The target is inositol-phosphate phosphatase.

Target sequence: MASASAGLRGPRFDPPEAAAVYGIGAWRNGRRIKCSRTQTIEDSVLATGFPFRDFSFAGQYMPMLDDGIKRARGVRRMGAAALDLSWTACGRYDGYWEMGLAPWDVAAGTLILREAGGTCTDMHKLDPWPIGGRVVAGNHAIERALHDMIAPHLAKPG

Starting minibinder sequence: MSRRRVRIIELDGYKAKIARDDNGVAVVIYSPDNDDEIWAAAALDGDFSPEEIEELIRRVAELLRQ

Co-folded model of the target and the binder:
Amino acid sequence: MASASAGLRGPRFDPPEAAAVYGIGAWRNGRRIKCSRTQTIEDSVLATGFPFRDFSFAGQYMPMLDDGIKRARGVRRMGAAALDLSWTACGRYDGYWEMGLAPWDVAAGTLILREAGGTCTDMHKLDPWPIGGRVVAGNHAIERALHDMIAPHLAKPG
Amino acid sequence: MSRRRVRIIELDGYKAKIARDDNGVAVVIYSPDNDDEIWAAAALDGDFSPEEIEELIRRVAELLRQ
Repeated sequence: MASASAGLRGPRFDPPEAAAVYGIGAWRNGRRIKCSRTQTIEDSVLATGFPFRDFSFAGQYMPMLDDGIKRARGVRRMGAAALDLSWTACGRYDGYWEMGLAPWDVAAGTLILREAGGTCTDMHKLDPWPIGGRVVAGNHAIERALHDMIAPHLAKPG
Repeated sequence: MSRRRVRIIELDGYKAKIARDDNGVAVVIYSPDNDDEIWAAAALDGDFSPEEIEELIRRVAELLRQ
């Protein structure tokens, strides 16, 4: 199995490539990947991003970030949902959450993470795909823990 | 300003959606029978030509063995 465009890559190509096929698995740069087995937020490196597209989320988001910074081993921001989800899928991050994303920002990353043994869900748990752009992701333990961390800060849906 | 560009193509009998913006490219390949089912996906960080994206789609379709 080879990464796409491997023979055409020049010095300007530096980012990781991730791919997944339903029921077969997930890969990054041609290598099989699995999400981490970390069990608690306290042991976790988390990724997140501020919802700058819609500041109405700020009242919900800022307390979530405060909790994450105080509890996790680290909180990172790389600026792209697909990249953050790919790093979660290969275990470089243990979990990820973000609000205000478009559906295409997360569609590819969701399959990649699920095929790596993780999960990616809606913050309100109303839809099995996080098409509303309010995403919680990680291995199954960290995804559950993230839901618990953020739930007190969520506004009711609707 | 920043625009999401979404393109739908058919390749080897599969329908694929290609979404490009300032953050990179996402490719999603759907079930031929149901546009709500995702069978394959790829995420690219960087600027890729249309030809490179189509080659990616072909390689992912080969993994589907269809």

All structures and binding effects here are computed predictions, and only experiments could confirm them.

Q: The binder's Asp45, on its fourth strand, only grazes target Pro16. My colleague expects p.Asp45Thr to bind more poorly than the starting design. Do the predictions agree?

A: No, predicted binding is comparable. Thr45 rests against target Leu83, and small contacts come and go elsewhere. Its methyl group suits a leucine neighbor, but apparently adds too little to matter. The starting design remains the running best.

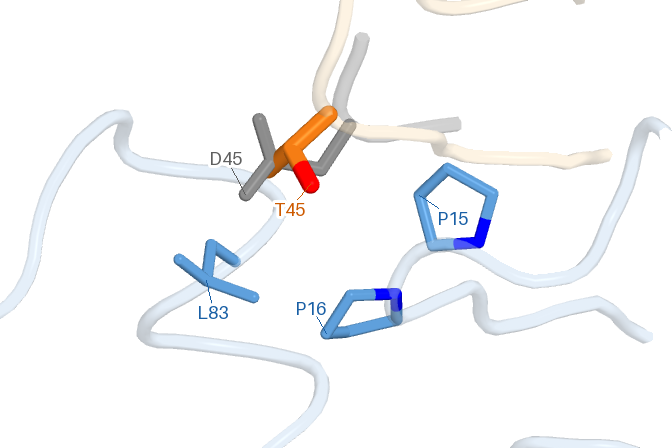
The site of p.Asp45Thr, with the old side chain in gray, the new one in orange, and target Pro15, Pro16 and Leu83 in blue. Here and below, any dashes link polar atoms that lie close in one sampled model; only those that persist from model to model count as bonds in the text.

Q: Arg4, in a binder loop, forms a salt bridge with target Asp105. If we make p.Arg4Met, do we lose affinity?

A: No, predicted affinity is about the same, though the variant cannot be placed reliably on the target. Methionine cannot form a salt bridge, so this one may be dispensable here, but the evidence is weak. Arg4 stays.

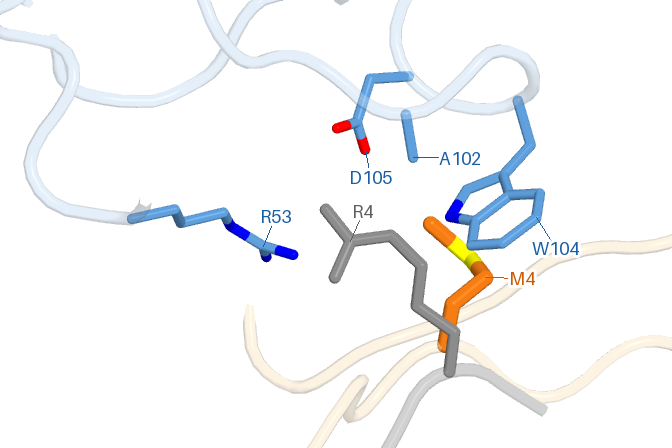
The p.Arg4Met variant laid onto the earlier pose, near target Trp104 and Asp105.

Q: On the binder's fourth strand, Ala41 hydrogen-bonds backbone to backbone with target Ala20 and nestles against Ala108 and Leu111. The binder's helical Leu56 has no consistent target contact. Say we engineer in p.Ala41Asn and p.Leu56Ser. Gain, loss, or no real change?

A: A predicted loss, with no dependable binding geometry. Asparagine may be too large and polar for that greasy spot, or serine may weaken the binder's own core. Neither is kept.

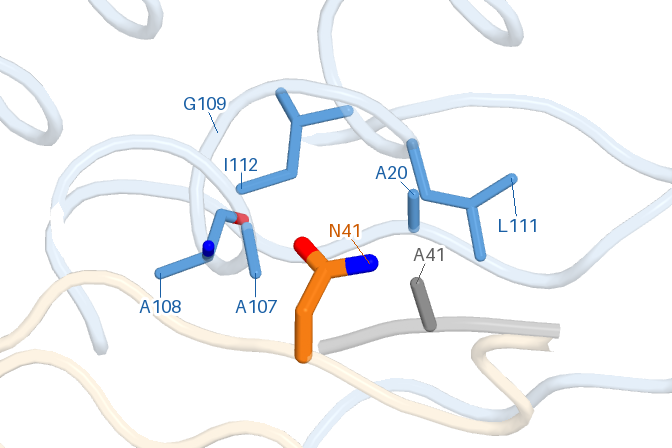
The site of p.Ala41Asn, with target Ala20, Ala108, Leu111 and Ile112.

Q: The binder's Trp39, on the fourth strand, shares a backbone hydrogen bond with target Tyr22, while its helical Arg59 just brushes target Ala6. Does p.Trp39Leu with p.Arg59Trp improve binding, or is it a liability?

A: It improves predicted binding, and this variant becomes the running best. Leu39 keeps the backbone bond, and Trp59 lies against target Gly10, Phe13, Ala19 and Trp27. Binder Leu63 also reaches target Trp27, and binder Ala43 meets target Ala82. A broad aromatic ring plausibly suits this hydrophobic patch better than a charged chain, though the two substitutions are not tested separately.

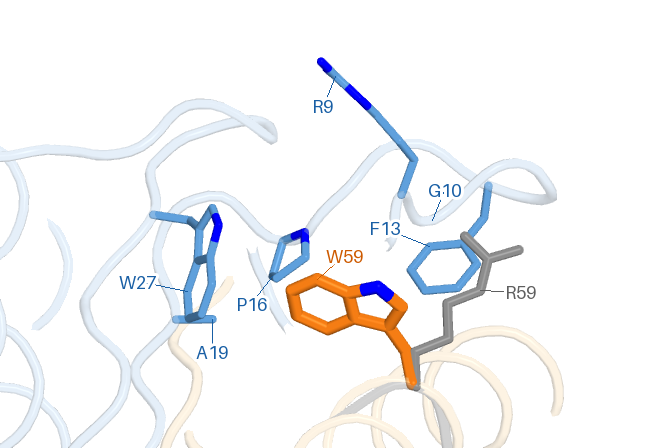
The site of p.Arg59Trp, with the old binder laid onto the new pose, near target Gly10, Phe13, Ala19 and Trp27.

Q: Binder Ala41 still sits against target Ala20, Ala108 and Leu111, and binder Leu56 now touches target Phe13. Is my colleague justified in expecting p.Ala41Leu with p.Leu56Ile to bind more poorly than the running best?

A: Yes, predicted binding is far weaker, and the binder's placement becomes uncertain. Both substitutions preserve hydrophobicity, which points to shape. Leucine may crowd the space beneath the strand, although isoleucine's branching could also disturb the helix. Both are dropped.

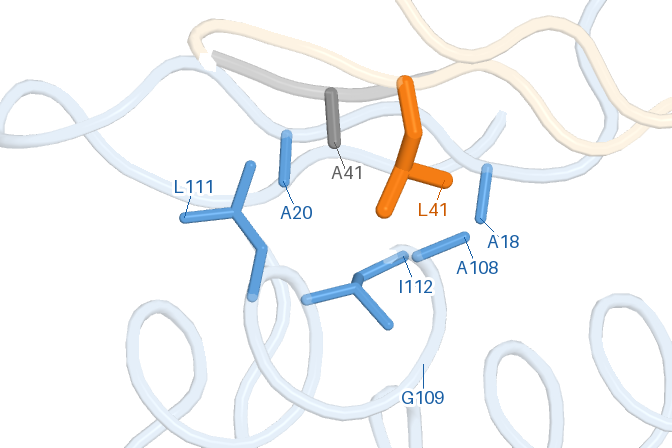
The site of p.Ala41Leu, with target Ala20, Ala108, Leu111 and Ile112.

Q: Leu44, on the binder's fourth strand, skims target Pro16, Glu17 and Leu83. Glu55, on the binder's helix, leans on target Phe13. If we make p.Leu44Val and p.Glu55Met, do we lose affinity?

A: No, predicted affinity holds. Val44 settles on target Pro16 and Met55 on Pro11, while binder Ala43 and Leu63 lose their contacts with target Ala82 and Trp27. This looks like an even trade, and the running best stands.

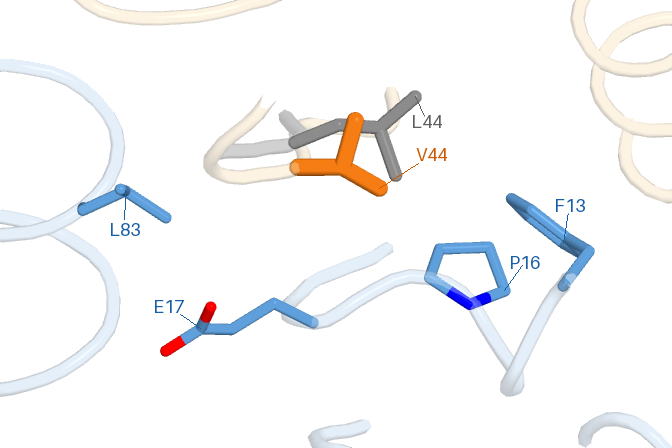
The site of p.Leu44Val, with target Pro16, Glu17 and Leu83.

Q: Val60, on the binder's helix, is only just within reach of target Val21. Say we introduce p.Val60Tyr. Gain, loss, or no real change?

A: No real change is predicted. Tyr60 makes fuller contact with target Val21, but binder Leu63 lets go of both Val21 and Trp27. The ring may simply take over from a neighbor, and it is not adopted.

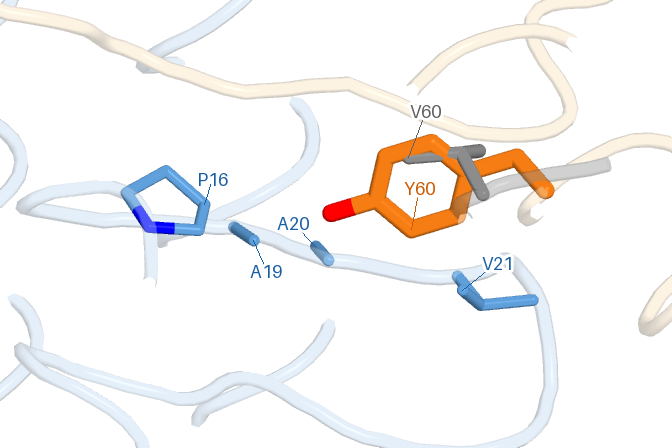
The site of p.Val60Tyr, with target Ala19, Ala20 and Val21.

Q: Ala19, on the binder's second strand, touches target Trp104, and binder Asp45 now touches target Leu83. Does p.Ala19Glu with p.Asp45His help binding, or is it a liability?

A: Neither; the pair is predicted to be neutral and is set aside. Both contacts survive. Glu19 brings a negative charge close to target Asp105, which ought to be unfavorable, but any cost is small or offset.

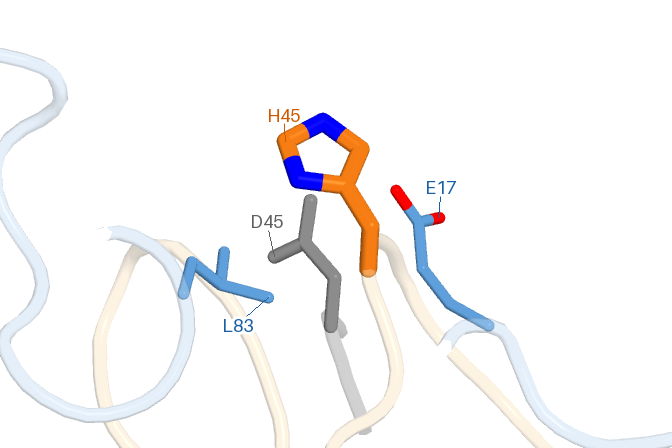
The site of p.Asp45His, with target Glu17 and Leu83.

Q: Binder Asp45 borders target Leu83, and Leu64, on the binder's helix, touches target Val21. My colleague thinks p.Asp45Tyr with p.Leu64Trp will bind more poorly than the running best. Is that the prediction?

A: No, computed binding is similar, so neither is kept. Tyr45 stays beside target Leu83, while Trp64 only skirts Val21 and Tyr22. Position 45 has now accepted threonine, histidine and tyrosine, suggesting a forgiving edge of the interface.

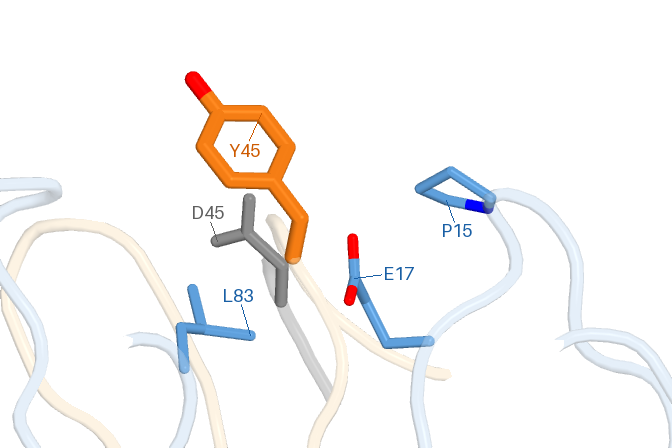
The site of p.Asp45Tyr, with target Pro15, Glu17 and Leu83.

Q: On the binder's fourth strand, Ala42 touches target Ala19, while Ala43 forms a backbone hydrogen bond with target Ala18 and contacts Ala82. If we make p.Ala42Glu and p.Ala43Ser, do we lose affinity?

A: Yes, predicted affinity falls sharply, and no trustworthy pose emerges. Burying a charge and a hydroxyl among nonpolar residues probably costs their bonds to water with little in return. Either could be responsible, and both alanines stay.

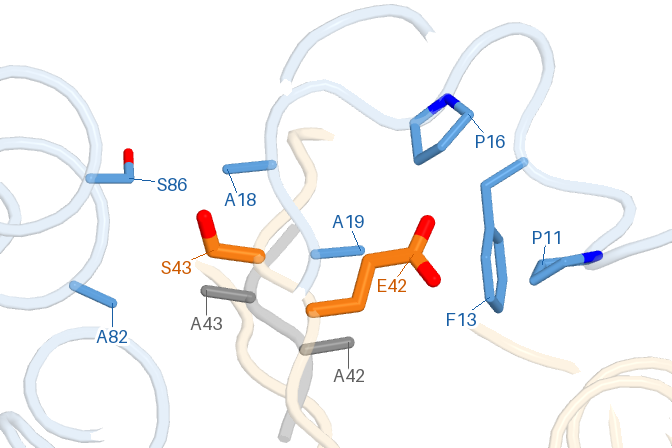
The sites of p.Ala42Glu and p.Ala43Ser, with target Phe13, Ala18, Ala19 and Ala82.

Q: Binder Leu44 has only glancing contact with target Pro16, Glu17 and Leu83. Say we engineer in p.Leu44Phe. Gain, loss, or no real change?

A: A large predicted gain, making this the running best. Phe44 lies against target Pro16, and the gain comes despite binder Asp45 approaching the like-charged target Glu17. Valine also reached Pro16 without an overall benefit, so the likely advantage is the flat aromatic face, which pairs well with a proline ring.

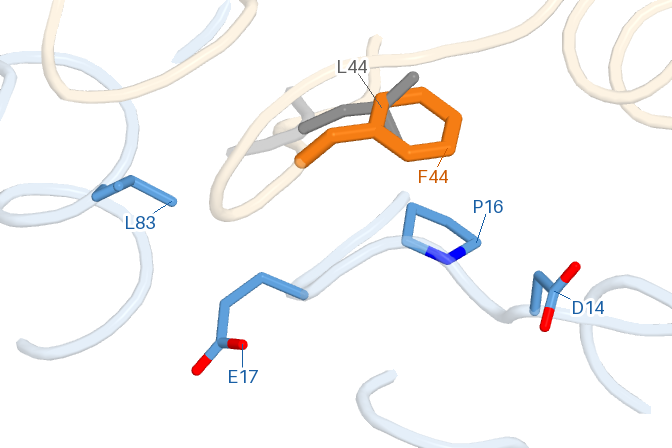
The site of p.Leu44Phe, with target Pro16, Glu17 and Leu83.

Q: Asp21, on the binder's second strand, lies near the similarly negative target Asp105. Val28, on its third strand, touches target Ala107 and Ala108. Is p.Asp21Lys with p.Val28Leu an improvement or a liability?

A: It improves predicted binding, and both substitutions join the running best. Lys21 runs alongside target Asp105 and forms a salt bridge with it, while Leu28 touches the same alanines as before. Turning repulsion into attraction is the natural explanation, but a better fit from leucine may contribute.

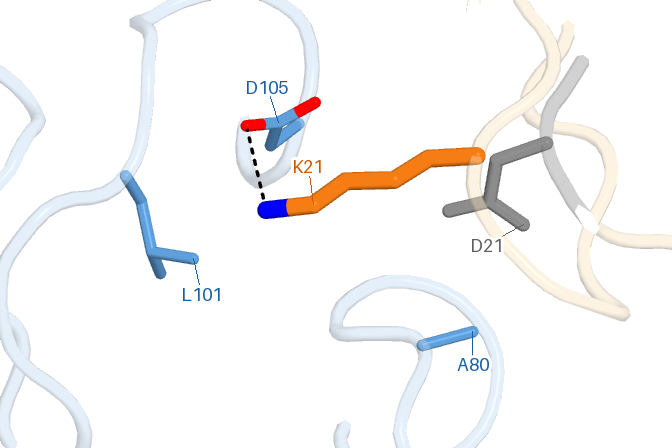
The site of p.Asp21Lys, with target Ala80, Leu101 and Asp105.

Q: Binder Arg4 rests on target Trp104 and pairs with Asp105. Binder Ala41 bonds to the backbone of target Ala20 and faces Ala108, Leu111 and Ile112. My colleague expects p.Arg4Tyr with p.Ala41Met to weaken binding. Do the calculations concur?

A: Yes, predicted binding is much weaker, and the pair is dropped. Tyr4 touches target Ala102 and Trp104 but cannot form the salt bridge. Met41 keeps the old contacts and adds side-chain contact with target Ala19 and Ala20, yet binder Ala42 and Ala43 lose theirs with target Ala19 and Ala82. Methionine may be wedging the strand outward.

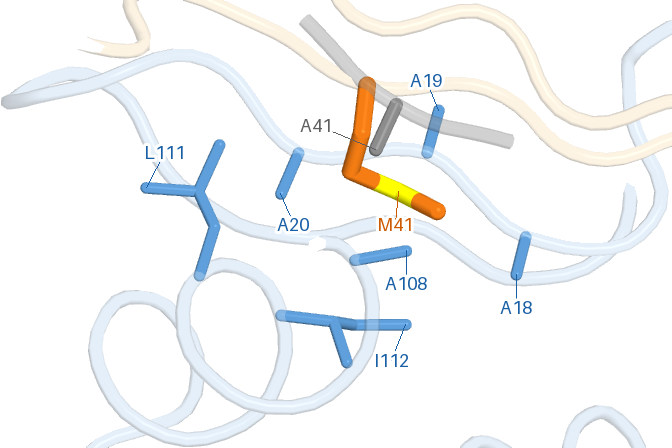
The site of p.Ala41Met, with target Ala19, Ala20, Ala108, Leu111 and Ile112.

Q: Binder Ala43 makes backbone hydrogen bonds to target Glu17 and Ala18 and touches Ala82, while binder Leu56 meets target Phe13. If we make p.Ala43Ile and p.Leu56Val, do we lose affinity?

A: Yes, the predicted drop is large, so both are discarded. Val56 still meets target Phe13, and Ile43 keeps its contacts while reaching Ala108 and Ile112. However, binder Ala41 loses target Ile112, and binder Arg4 loses Trp104 and Asp105. Extra bulk at 43 may displace the binder, though valine could share the blame.

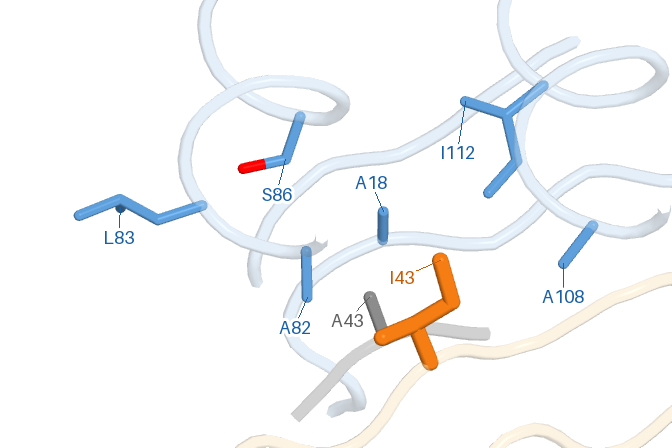
The site of p.Ala43Ile, with target Ala18, Ala82, Ala108 and Ile112.

Q: Ala26, on the binder's third strand, lightly touches target Ala82, Trp104 and Ala108, and binder Glu55 leans on target Phe13. Say we introduce p.Ala26Ile and p.Glu55Asp. Gain, loss, or no real change?

A: A predicted loss, and neither is retained. Asp55 keeps the Phe13 contact. Ile26 presses on target Ala82, Trp104 and Asp105, while binder Arg4 loses its salt bridge and binder Ala41 parts from target Leu111. Isoleucine may crowd the site, and aspartate is also less suited to a helix.

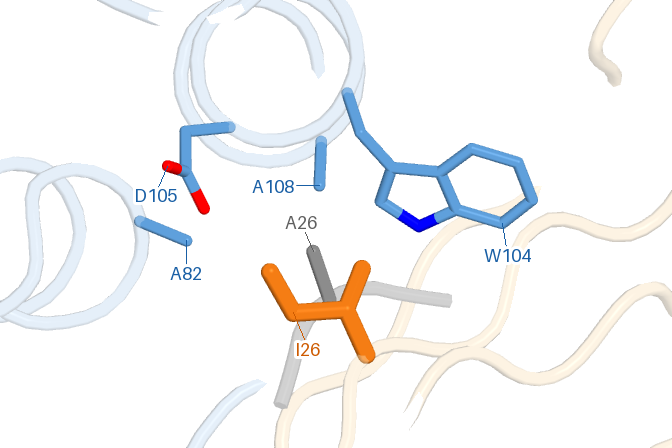
The site of p.Ala26Ile, with target Ala82, Trp104, Asp105 and Ala108.

Q: Binder Ala43 sits by target Glu17, Ala18 and Ala82, whereas the binder's helical Glu52 currently has no lasting target contact. Does p.Ala43Ile with p.Glu52Gln improve binding, or is it a liability?

A: It is a predicted liability and is not kept. Gln52 hydrogen-bonds to target Asp14, and Ile43 adds contact with Ile112. Binder Ala41 again loses target Ile112, and binder Leu56 leaves target Phe13. The new polar bonds seemingly fail to make up for disturbed packing.

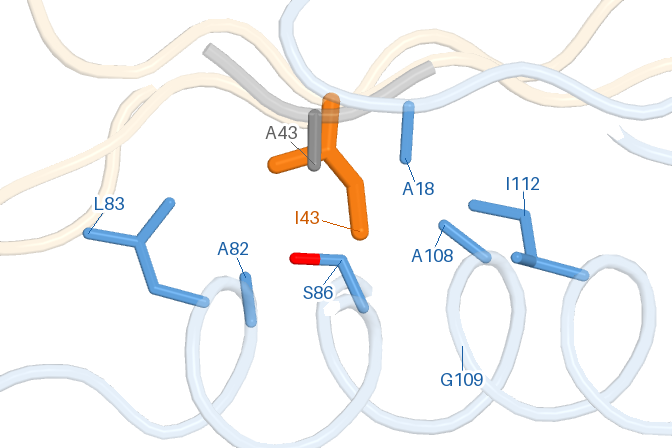
The site of p.Ala43Ile, with target Ala18, Ala82, Leu83 and Ile112.

Q: Ile38, in a binder loop, grazes target Tyr22 and Leu111, and binder Ala43 adjoins target Glu17, Ala18 and Ala82. My colleague suspects that p.Ile38Leu with p.Ala43Ile binds more poorly than the running best. What is your view?

A: The prediction agrees, by a wide margin, and both are dropped. Leu38 contacts target Leu111 and Trp129, and Ile43 reaches Ala108 and Ile112. The binder shifts, with its Ala41 losing target Ile112 and its Trp59 losing target Ala19. Ile43 is never tested alone, but poorer predictions with each different partner suggest it is too big.

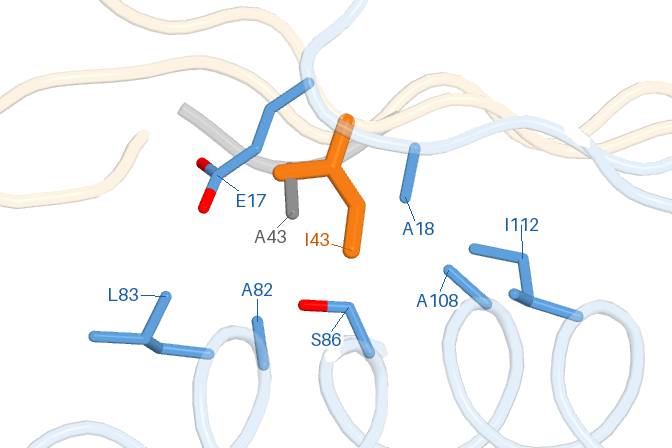
The site of p.Ala43Ile, with target Glu17, Ala18, Ala82, Ala108 and Ile112.

Q: Binder Arg4 contacts target Trp104 and forms a salt bridge with Asp105. If we make p.Arg4Tyr alone, do we lose affinity?

A: Yes, predicted affinity falls, so Arg4 stays. Tyr4 touches target Ala102 and hydrogen-bonds to Asp105, but gives up Trp104. Since methionine seemed tolerated in the starting design, the rigid ring may matter as well as the missing charge. The loss is milder than with p.Ala41Met included, which implicates Met41 in that larger drop.

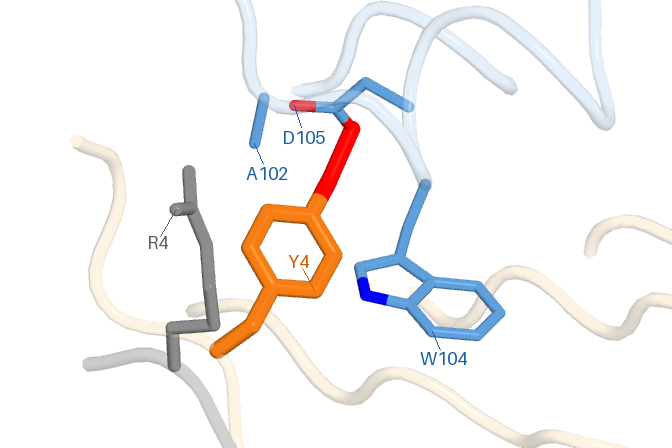
The site of p.Arg4Tyr, with target Ala102, Trp104 and Asp105.

Q: Binder Arg4 engages target Trp104 and Asp105, and binder Glu55 touches target Phe13. Say we combine p.Arg4Tyr with p.Glu55Asp. Gain, loss, or no real change?

A: A predicted loss, and neither is carried forward. Tyr4 again trades the salt bridge for a hydrogen bond, while Asp55 keeps target Phe13. The outcome resembles that of p.Arg4Tyr alone, so tyrosine may be enough to explain it.

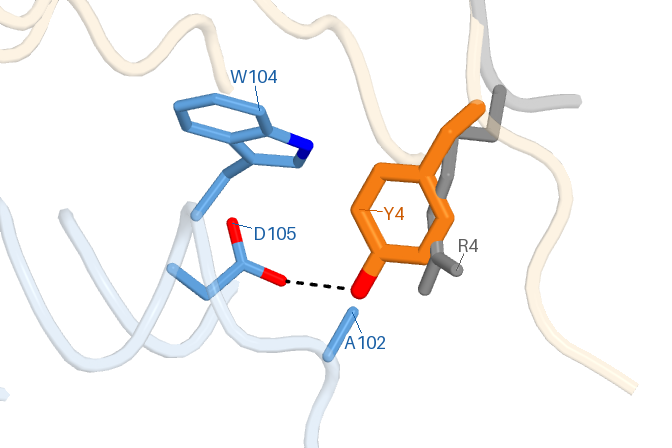
The site of p.Arg4Tyr, drawn with target Ala102, Trp104 and Asp105.

The best design overall carries p.Asp21Lys, p.Val28Leu, p.Trp39Leu, p.Leu44Phe and p.Arg59Trp. It is predicted to bind far better than the start, with a confidently modelled interface.

Final sequence: MSRRRVRIIELDGYKAKIARKDNGVAVLIYSPDNDDEILAAAAFDGDFSPEEIEELIRWVAELLRQ

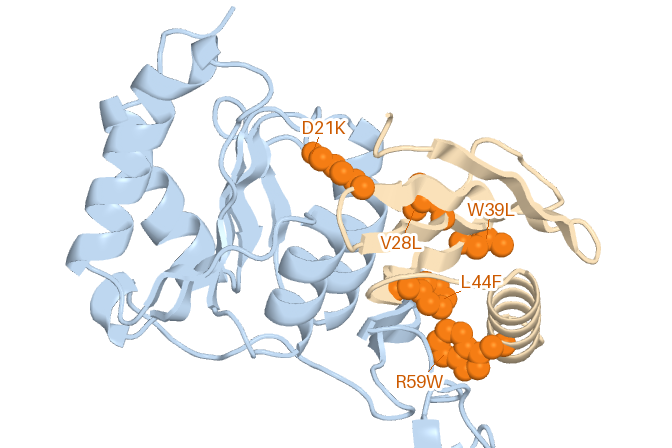
The final complex, with the target in pale blue, the binder in pale orange, and side chains that differ from the start as orange spheres.

For this target, the predictions favor a binder strand, here positions 39 to 43, that pairs backbone to backbone with target Glu17, Ala18, Ala20 and Tyr22. They favor alanine at binder positions 41 to 43, probably because little room remains against target Ala19, Ala82, Ala108, Leu111 and Ile112. Larger or polar residues there are best avoided, as is bulk at binder position 26, although all were tried in pairs.

Aromatic rings are favored beside that tight center: binder Phe44 against target Pro15 and Pro16, the clearest single predicted gain, and binder Trp59 against target Phe13, Ala19, Val21 and Trp27. Binder leucines at 28, 56, 63 and 64 supply further hydrophobic contact. Near target Asp105, the predictions favor long, positive side chains, Lys21 and Arg4, over aspartate at 21 or tyrosine at 4. Binder position 45 appears tolerant, and enlarging 60 or 64 brings no predicted benefit.